Nanobody substitutions against a Pelagibacterium response regulator

An arginine lies in a loop of this target, a response regulator from Pelagibacterium, with another arginine two places before it and an aspartate two places after. The binder was a nanobody of 119 residues. Every structure and binding outcome below was computed, and none was measured.

Target sequence: MPRQYEDPTRECILVAEDEYLIALGLRQAVLDHGARPIGPFAQVDEALAVLDGRQRVDGAILDINIAGRPVFPVARRLEELGVTFVFATGYDHWTIPRGHAGVERFEKPIDPHAVVSGLLAQLRACAPRGAERERPA

Starting nanobody: QVQLVESGGGLVQAGGSLRLSCAASGIIFRNYFMGWYRQAPGKERELVAGIYVLDGSTYYADSVKGRFTISRDNAKNTVYLQMNSLKPEDTAVYYCAAQYNRYSRRKYWGQGTQVTVSS

Modelled complex:
């Protein structure tokens, strides 16, 4: 099959997760749902650099603890940009700040497809109604 | 602080043309979805046209397809709406909006510019 792979309208999903098997599972689930994974990133600063750079980010999946650091600077940046995100996390000693209390949270053991399906459902509910995407021929 | 400044509205006869401009500041323009919305008296605000600045993908409402063209000038952080073959039903306040992407829950709005199309 030719590359019909990179529809520029496919959702670009940032994944911030430092645990290898979880990160791989999330990446594959994003691909399996027809979206484009960005990352996974195992460092908070890598995720922040993407959000401040040229890469479009439509949604995000965040672990709360990434390489011993809380993800909340990334979450704050996503909220500033209005980007929908979910937490996919285990038991950590960090309490989720009240400003993120309404963010959907998936606890480990993670079902990567449930996480991705939940995120994509939220994104598509936010999409503008009526106008169809048009491309020049 | 994000700021969107619309200009180019006015009074025009049916069949005429206008070009709206929206100058953006306080955002990384190339990363944004820029939209033109309109609101006629007593009606809900509707998306008329949009452009994802990074790749130039465009969107048009059915009521304006073939008559309106959205474009961008990245050097000036500005989007334009060329409105041709204007009809009285195009009369509305036109608003520029900016979103980080078209799924973003945060929209920034301009103050609007009036377009009035006389018969």
């Amino acid at each position: 099959m030719p590359r019909q792979y990179e529809d520029p309208t496919r959702e670009c999903i940032l994944v911030a997760e430092d645990e290898y098997l979880i990160a791989l599972g999330l990446r594959q689930a994003v691909l399996d749902h027809g979206a484009r994974p960005i990352g996974p990133f195992a460092q908070v600063d890598e995720a922040l650099a993407v959000l401040d750079g040229r890469q479009r980010v439509d949604g995000a999946i965040l672990d709360i603890n990434i390489a011993g650091r809380p993800v909340f600077p990334v979450a704050r940046r996503l909220e500033e940009l209005g980007v929908t995100f979910v937490f996919a996390t285990g038991y950590d000693h960090w309490t989720i700040p009240r400003g993120h209390a309404g963010v959907e949270r998936f606890e480990k053991p993670i079902d990567p497809h449930a996480v991705v399906s939940g995120l994509l459902a939220q994104l598509r509910a936010c999409a503008p109604r009526g106008a169809e995407r048009e491309r020049p021929a | 602080q994000v700021q969107l400044v619309e200009s180019g509205g006015g009074l025009v006869q049916a069949g005429g043309s206008l070009r709206l401009s929206c100058a953006a500041s306080g955002i990384i323009f190339r990363n944004y979805f820029m939209g033109w919305y309109r609101q006629a008296p007593g009606k809900e605000r509707e998306l008329v046209a949009g452009i994802y600045v990074l790749d130039g993908s465009t969107y048009y409402a059915d009521s304006v397809k073939g008559r309106f063209t959205i474009s961008r000038d990245n050097a000036k952080n500005t989007v334009y709406l060329q409105m041709n073959s204007l009809k009285p039903e195009d009369t509305a306040v036109y608003y520029c909006a900016a979103q980080y992407n078209r799924y973003s829950r945060r929209k920034y709005w301009g103050q609007g510019t009036q377009v009035t199309v006389s018969s």

Residues are numbered sequentially along each chain, without an antibody numbering scheme. Each variant carried one substitution and was compared with the parent, the best design up to that point.

1. The first variant was N101→H, in the nanobody's CDR3. The starting design had no reliable pose on the target, so N101 had no known partners. Predicted affinity went down. The histidine variant could not be placed with confidence either, leaving no contacts to explain the drop, and N101 stayed.

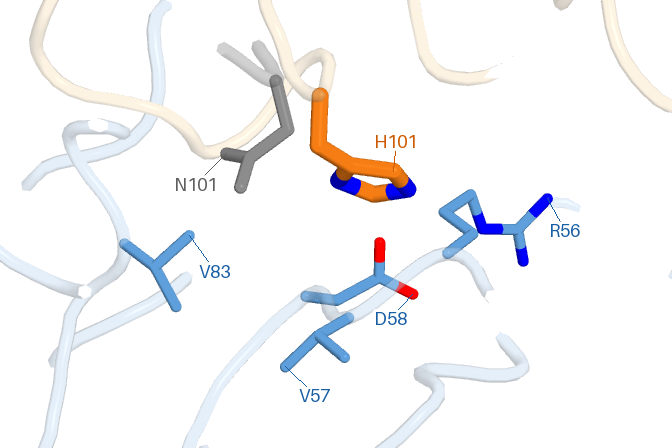
N101→H near target residues R56, V57, D58 and V83, with the old side chain gray, the new one orange and the target's residues blue. The close-ups each come from a single predicted structure, whose polar contacts are dashed; the description keeps to bonds found in a majority of the models.

2. Y100→V changed the neighboring CDR3 residue, whose contacts were equally uncertain. The prediction marked this as probably a worse binder. Valine offers much less surface than tyrosine, but with neither pose settled, that was only a possible cause. Y100 was kept.

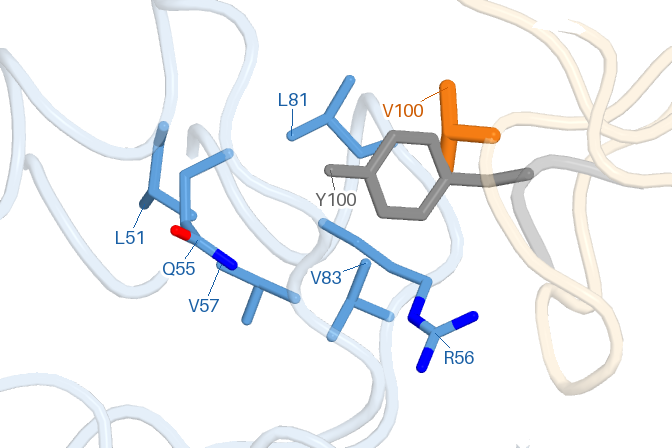
Y100→V beside target residues L51, Q55, R56, V57, L81 and V83.

3. S57→D replaced a CDR2 serine that had no established contacts. In summary, it was a large predicted improvement. The nanobody now took a defined pose, with D57 forming salt bridges to the target's R56 and R133. These arginines are far apart in sequence, and a carboxylate engaging both probably helped fix the orientation. This variant became the parent.

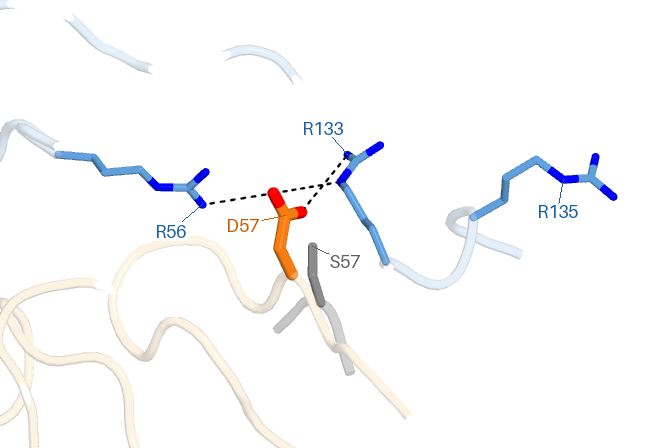
S57→D with the target's R56, R133 and R135.

4. D55→L altered a second CDR2 aspartate, which also formed a salt bridge with the target's R56. Predicted affinity fell sharply, and the pose became uncertain. Leucine is close to aspartate in size but cannot pair with a charge, which suggested that D57 alone was not enough to hold this basic patch. D55 was retained.

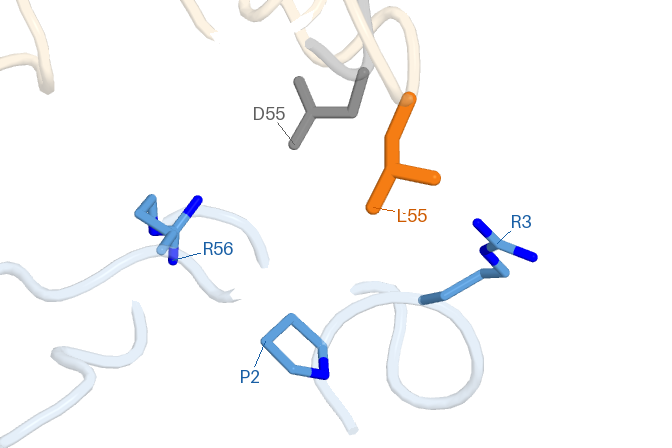
D55→L with the target's P2, R3 and R56.

5. Y103→L changed a CDR3 tyrosine that lay against the target's E11, D58, L123 and A127. The model indicated a much worse binder, with no dependable pose. That patch mixes acidic and nonpolar side chains, and a broad ring with a polar tip probably suited it better than a shorter, purely nonpolar group. Y103 stayed.

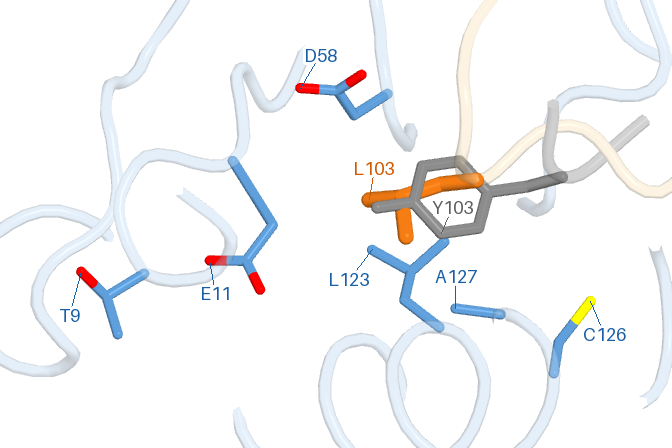
Y103→L among target residues T9, E11, D58, L123, C126 and A127.

6. L54→Y replaced the CDR2 leucine that rested on the target's R54. The computed result was a major setback. Tyrosine only grazed R54, and the pose shifted. The nanobody's R106 gained packing against target G82, but three contacts disappeared: R30 with target R54, the hydrogen bond from N31 to the target's G53 backbone, and that from Y52 to target D58. The ring may have been too bulky for the original arrangement, and L54 was kept.

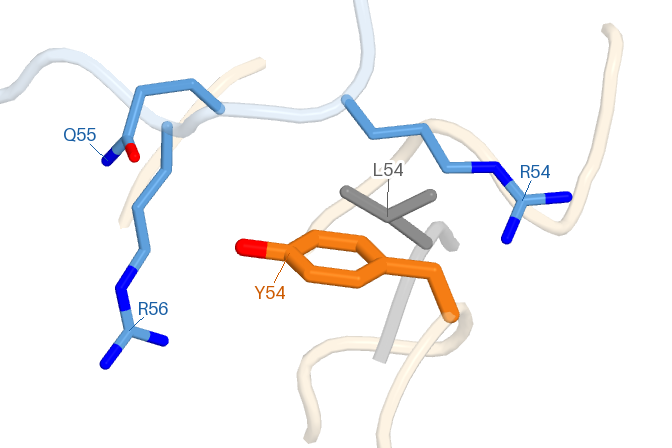
L54→Y next to the target's R54, Q55 and R56.

7. R102→H changed a CDR3 arginine that only brushed the target's C126, A127 and P128. Predicted affinity dropped steeply, and no reliable pose remained. Such light contacts did not explain so large a loss, although a short, polar ring may have been a poor match for these largely nonpolar neighbors. The parent was unchanged.

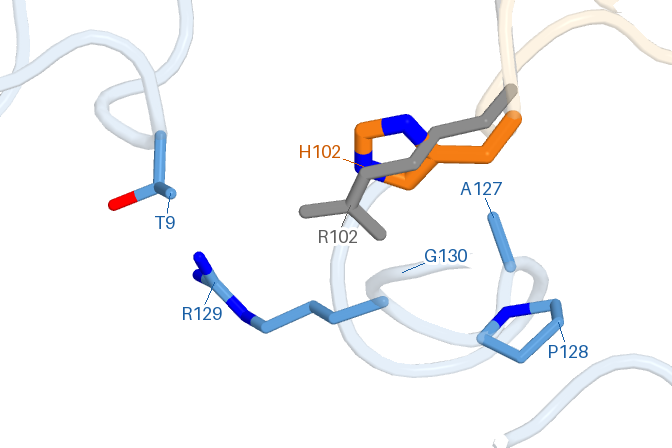
R102→H near target residues T9, A127, P128, R129 and G130.

8. S104→H replaced a CDR3 serine that hydrogen-bonded to the target's backbone at L81 and G82. This was predicted to be a far weaker binder, and its placement was uncertain. Serine can bond at very close range to a main chain, where a ring would probably be crowded. S104 stayed.

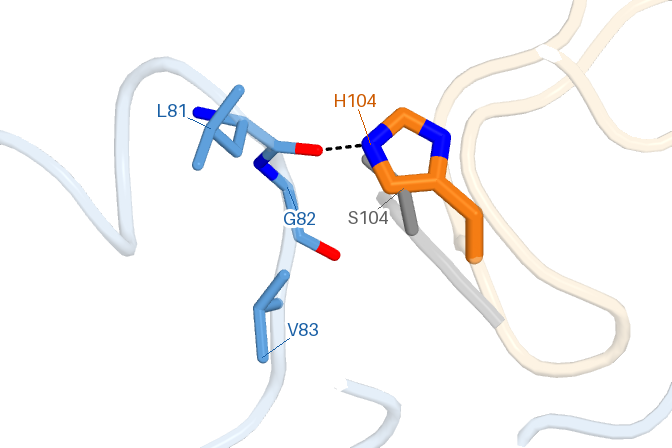
S104→H beside the target's L81, G82 and V83.

9. R30→S shortened a CDR1 arginine that lay against the target's R54 despite their like charges. The modelled outcome was a setback. Serine made no lasting contact, and the nanobody's R106 lost a hydrogen bond to the target's E80 backbone. The long side chain's packing was apparently worth more than relief from repulsion, so R30 was kept.

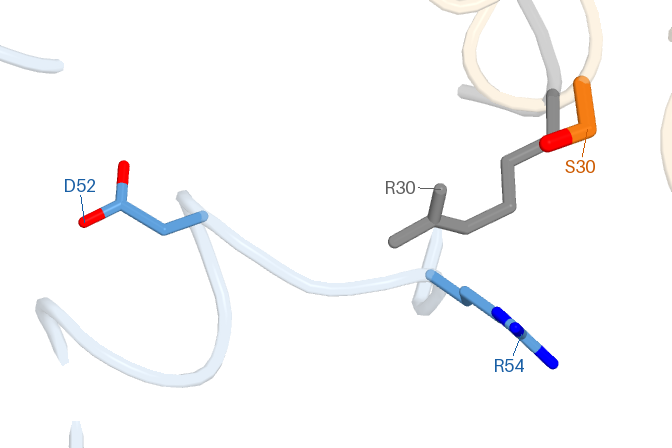
R30→S with the target's D52 and R54.

10. R105→S changed a CDR3 residue whose backbone hydrogen-bonded to that of the target's G82, and which also packed against target C126. Predicted affinity declined. The backbone bond survived and the nanobody's S104 gained packing on G82, but the C126 contact vanished, as did that of framework L47 with target A131. Arginine's reach probably mattered, and R105 remained.

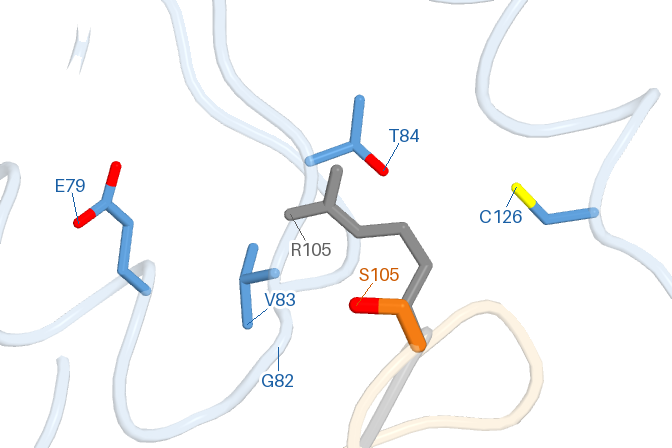
R105→S among target residues E79, G82, V83, T84 and C126.

11. R30→D reversed the charge of the CDR1 arginine lying against the target's R54. By the prediction, this was probably a poorer binder. D30 did form a salt bridge with R54, but the pose moved, breaking the nanobody's links from N31 to target G53, D57 to target R133, and T58 to the target's E134 backbone. One new charge pair seemingly could not repay those losses. As with serine, a short side chain failed to replace R30, which stayed.

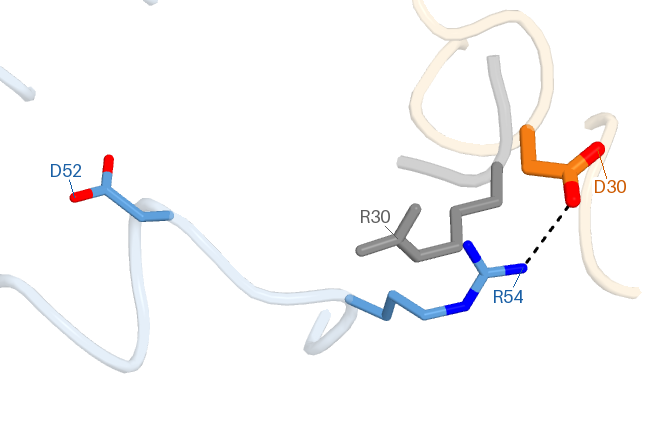
R30→D alongside the target's D52 and R54.

12. Y52→L replaced a CDR2 tyrosine that packed against the target's R56 and hydrogen-bonded to its D58. Overall, it was a severe predicted setback, leaving no settled pose. Leucine has neither an aromatic face to lay against arginine nor a hydroxyl for aspartate, and either loss could have been responsible. Y52 was retained.

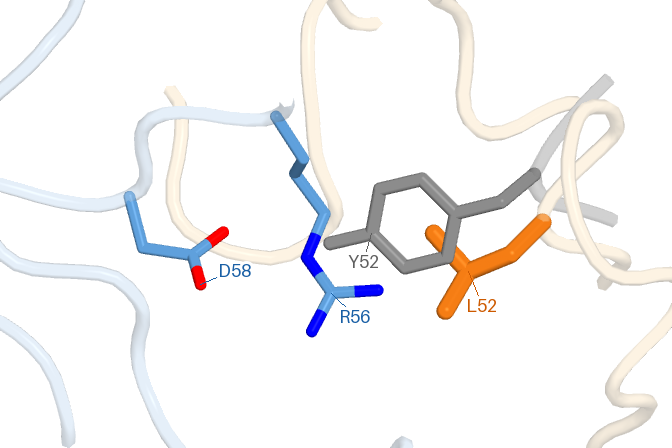
Y52→L with the target's R56 and D58.

13. D57→N exchanged the CDR2 aspartate bridging the target's R56 and R133 for its amide. Predicted affinity went down greatly. N57 made neither salt bridge and instead touched target P8, while the nanobody's R30, N31 and Y52 lost their contacts with target R54, G53 and D58, respectively. Asparagine keeps nearly the same shape, so this result and the earlier one with serine pointed to the negative charge as the key feature. D57 stayed.

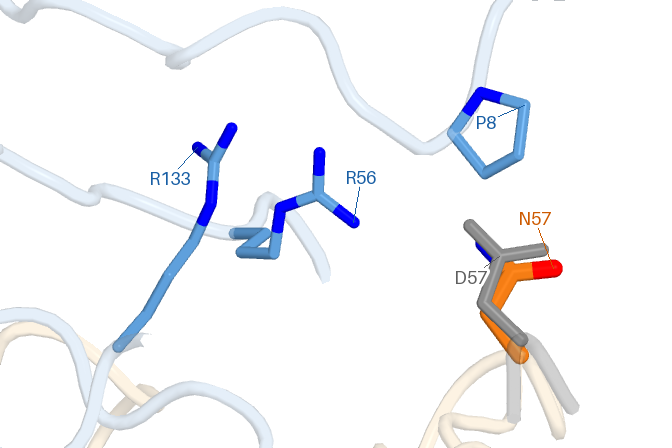
D57→N with target residues P8, R56 and R133.

14. R102→F revisited the CDR3 arginine that lightly touched the target's C126, A127 and P128. The model suggested a better binder. F102 packed against A127 and P128, while the nanobody's T58 gained a hydrogen bond to target E134 and its Y103 gained contact with target R124. Since histidine had fared badly, the benefit probably came from a larger, nonpolar ring, and not simply from removing the charge. This variant became the parent.

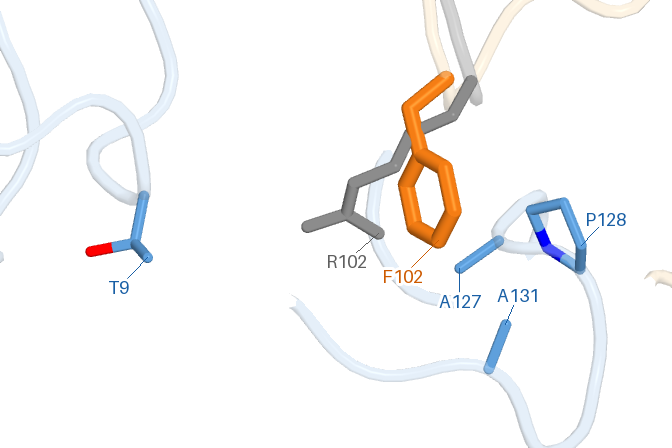
R102→F near target residues T9, A127, P128 and A131.

15. S104→L changed the CDR3 serine that bonded to the target's L81 and G82 backbone. The computed verdict was a large setback, with no trustworthy pose. Both a polar and a nonpolar replacement had now done poorly, suggesting that the position needed small size, the hydroxyl, or both. S104 was kept.

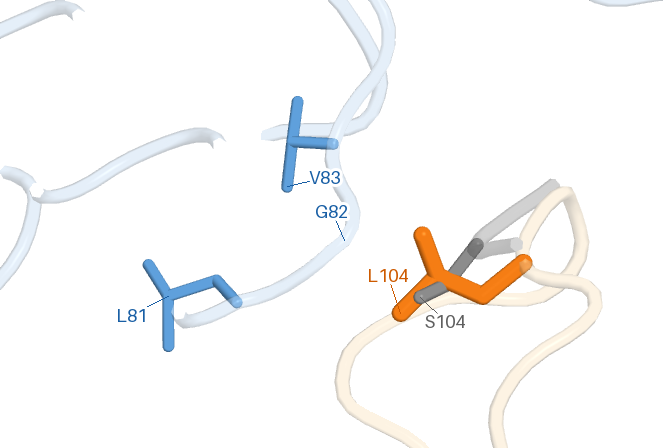
S104→L against the target's L81, G82 and V83.

16. F29→Y added a hydroxyl to a CDR1 residue that had no consistent contact with the target. Predicted affinity went up. Y29 only skimmed the target's R54, but the nanobody's R30 left that arginine and formed a salt bridge with target D52, while N31 lost its bond to target G53. The gain was probably indirect, with R30 trading a like-charged neighbor for an oppositely charged one. This variant became the parent.

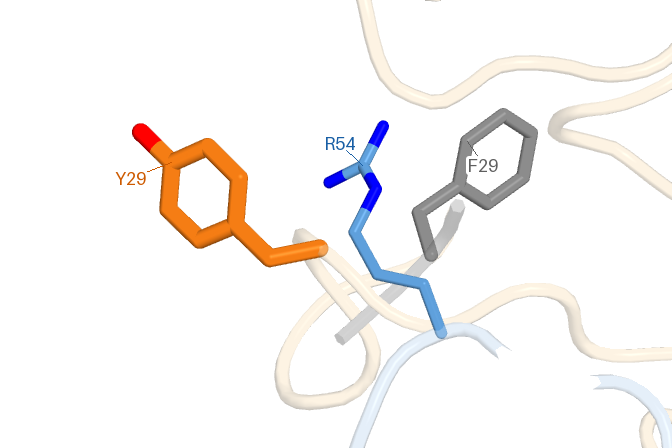
F29→Y near the target's R54, with the old binder laid onto the new pose.

17. R106→N replaced a CDR3 arginine in slight contact with the target's E79, E80, L81 and G82. The prediction read as a probably neutral change. N106 hydrogen-bonded to the E79 and E80 backbone and packed on L81 and G82, but the nanobody's D57 lost its salt bridge with target R133. The gains and the loss may have cancelled, and the parent kept R106.

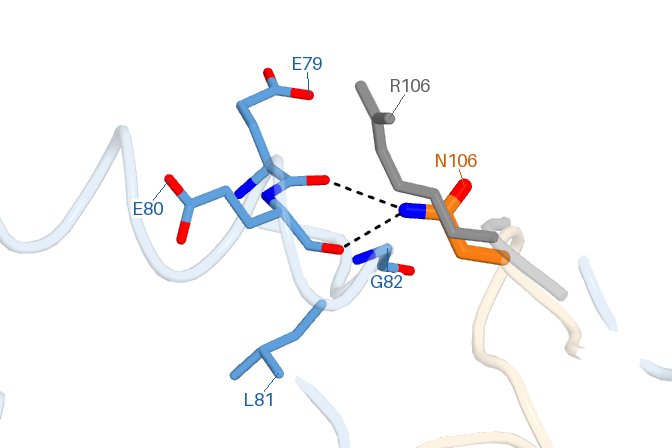
R106→N beside target residues E79, E80, L81 and G82.

The best design overall carried F29→Y + S57→D + R102→F. It was predicted to bind far better than the starting nanobody, and its interface was modelled with confidence.

Final nanobody: QVQLVESGGGLVQAGGSLRLSCAASGIIYRNYFMGWYRQAPGKERELVAGIYVLDGDTYYADSVKGRFTISRDNAKNTVYLQMNSLKPEDTAVYYCAAQYNFYSRRKYWGQGTQVTVSS

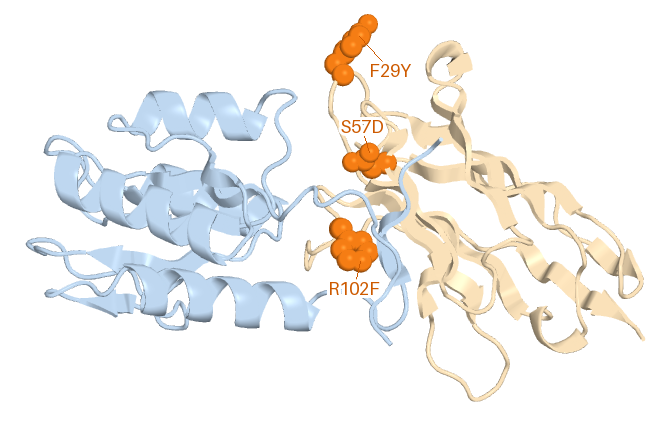
The whole final complex, with the target pale blue, the binder pale orange and the side chains that differ from the start as orange spheres.

The predictions favored, above all, a CDR2 matched to the target's arginines: negative charges at 55 and 57 for R56, with 57 also reaching R133, tyrosine at 52 against R56, and leucine at 54 against R54. In CDR3 they favored tyrosines at 100 and 103, the former lying on target V57, L81 and V83 in the final model. They also preferred asparagine at 101, a nonpolar ring at 102 over target A127 and P128, a small hydrogen-bonding residue at 104, and arginine's length at 105. In CDR1, tyrosine at 29 went with arginine at 30 pairing with target D52. The nanobody's T58, Y59, Y60 and K65 held the target's E132 to E134 stretch, though none was varied.

The models argued against neutralizing either CDR2 aspartate, swapping the interface tyrosines for aliphatic residues, putting histidine at 101 or 102, adding bulk at 54 or 104, or shortening 30 or 105. New local contacts brought no predicted benefit when they came with the loss of the salt bridge between the nanobody's D57 and the target's R133.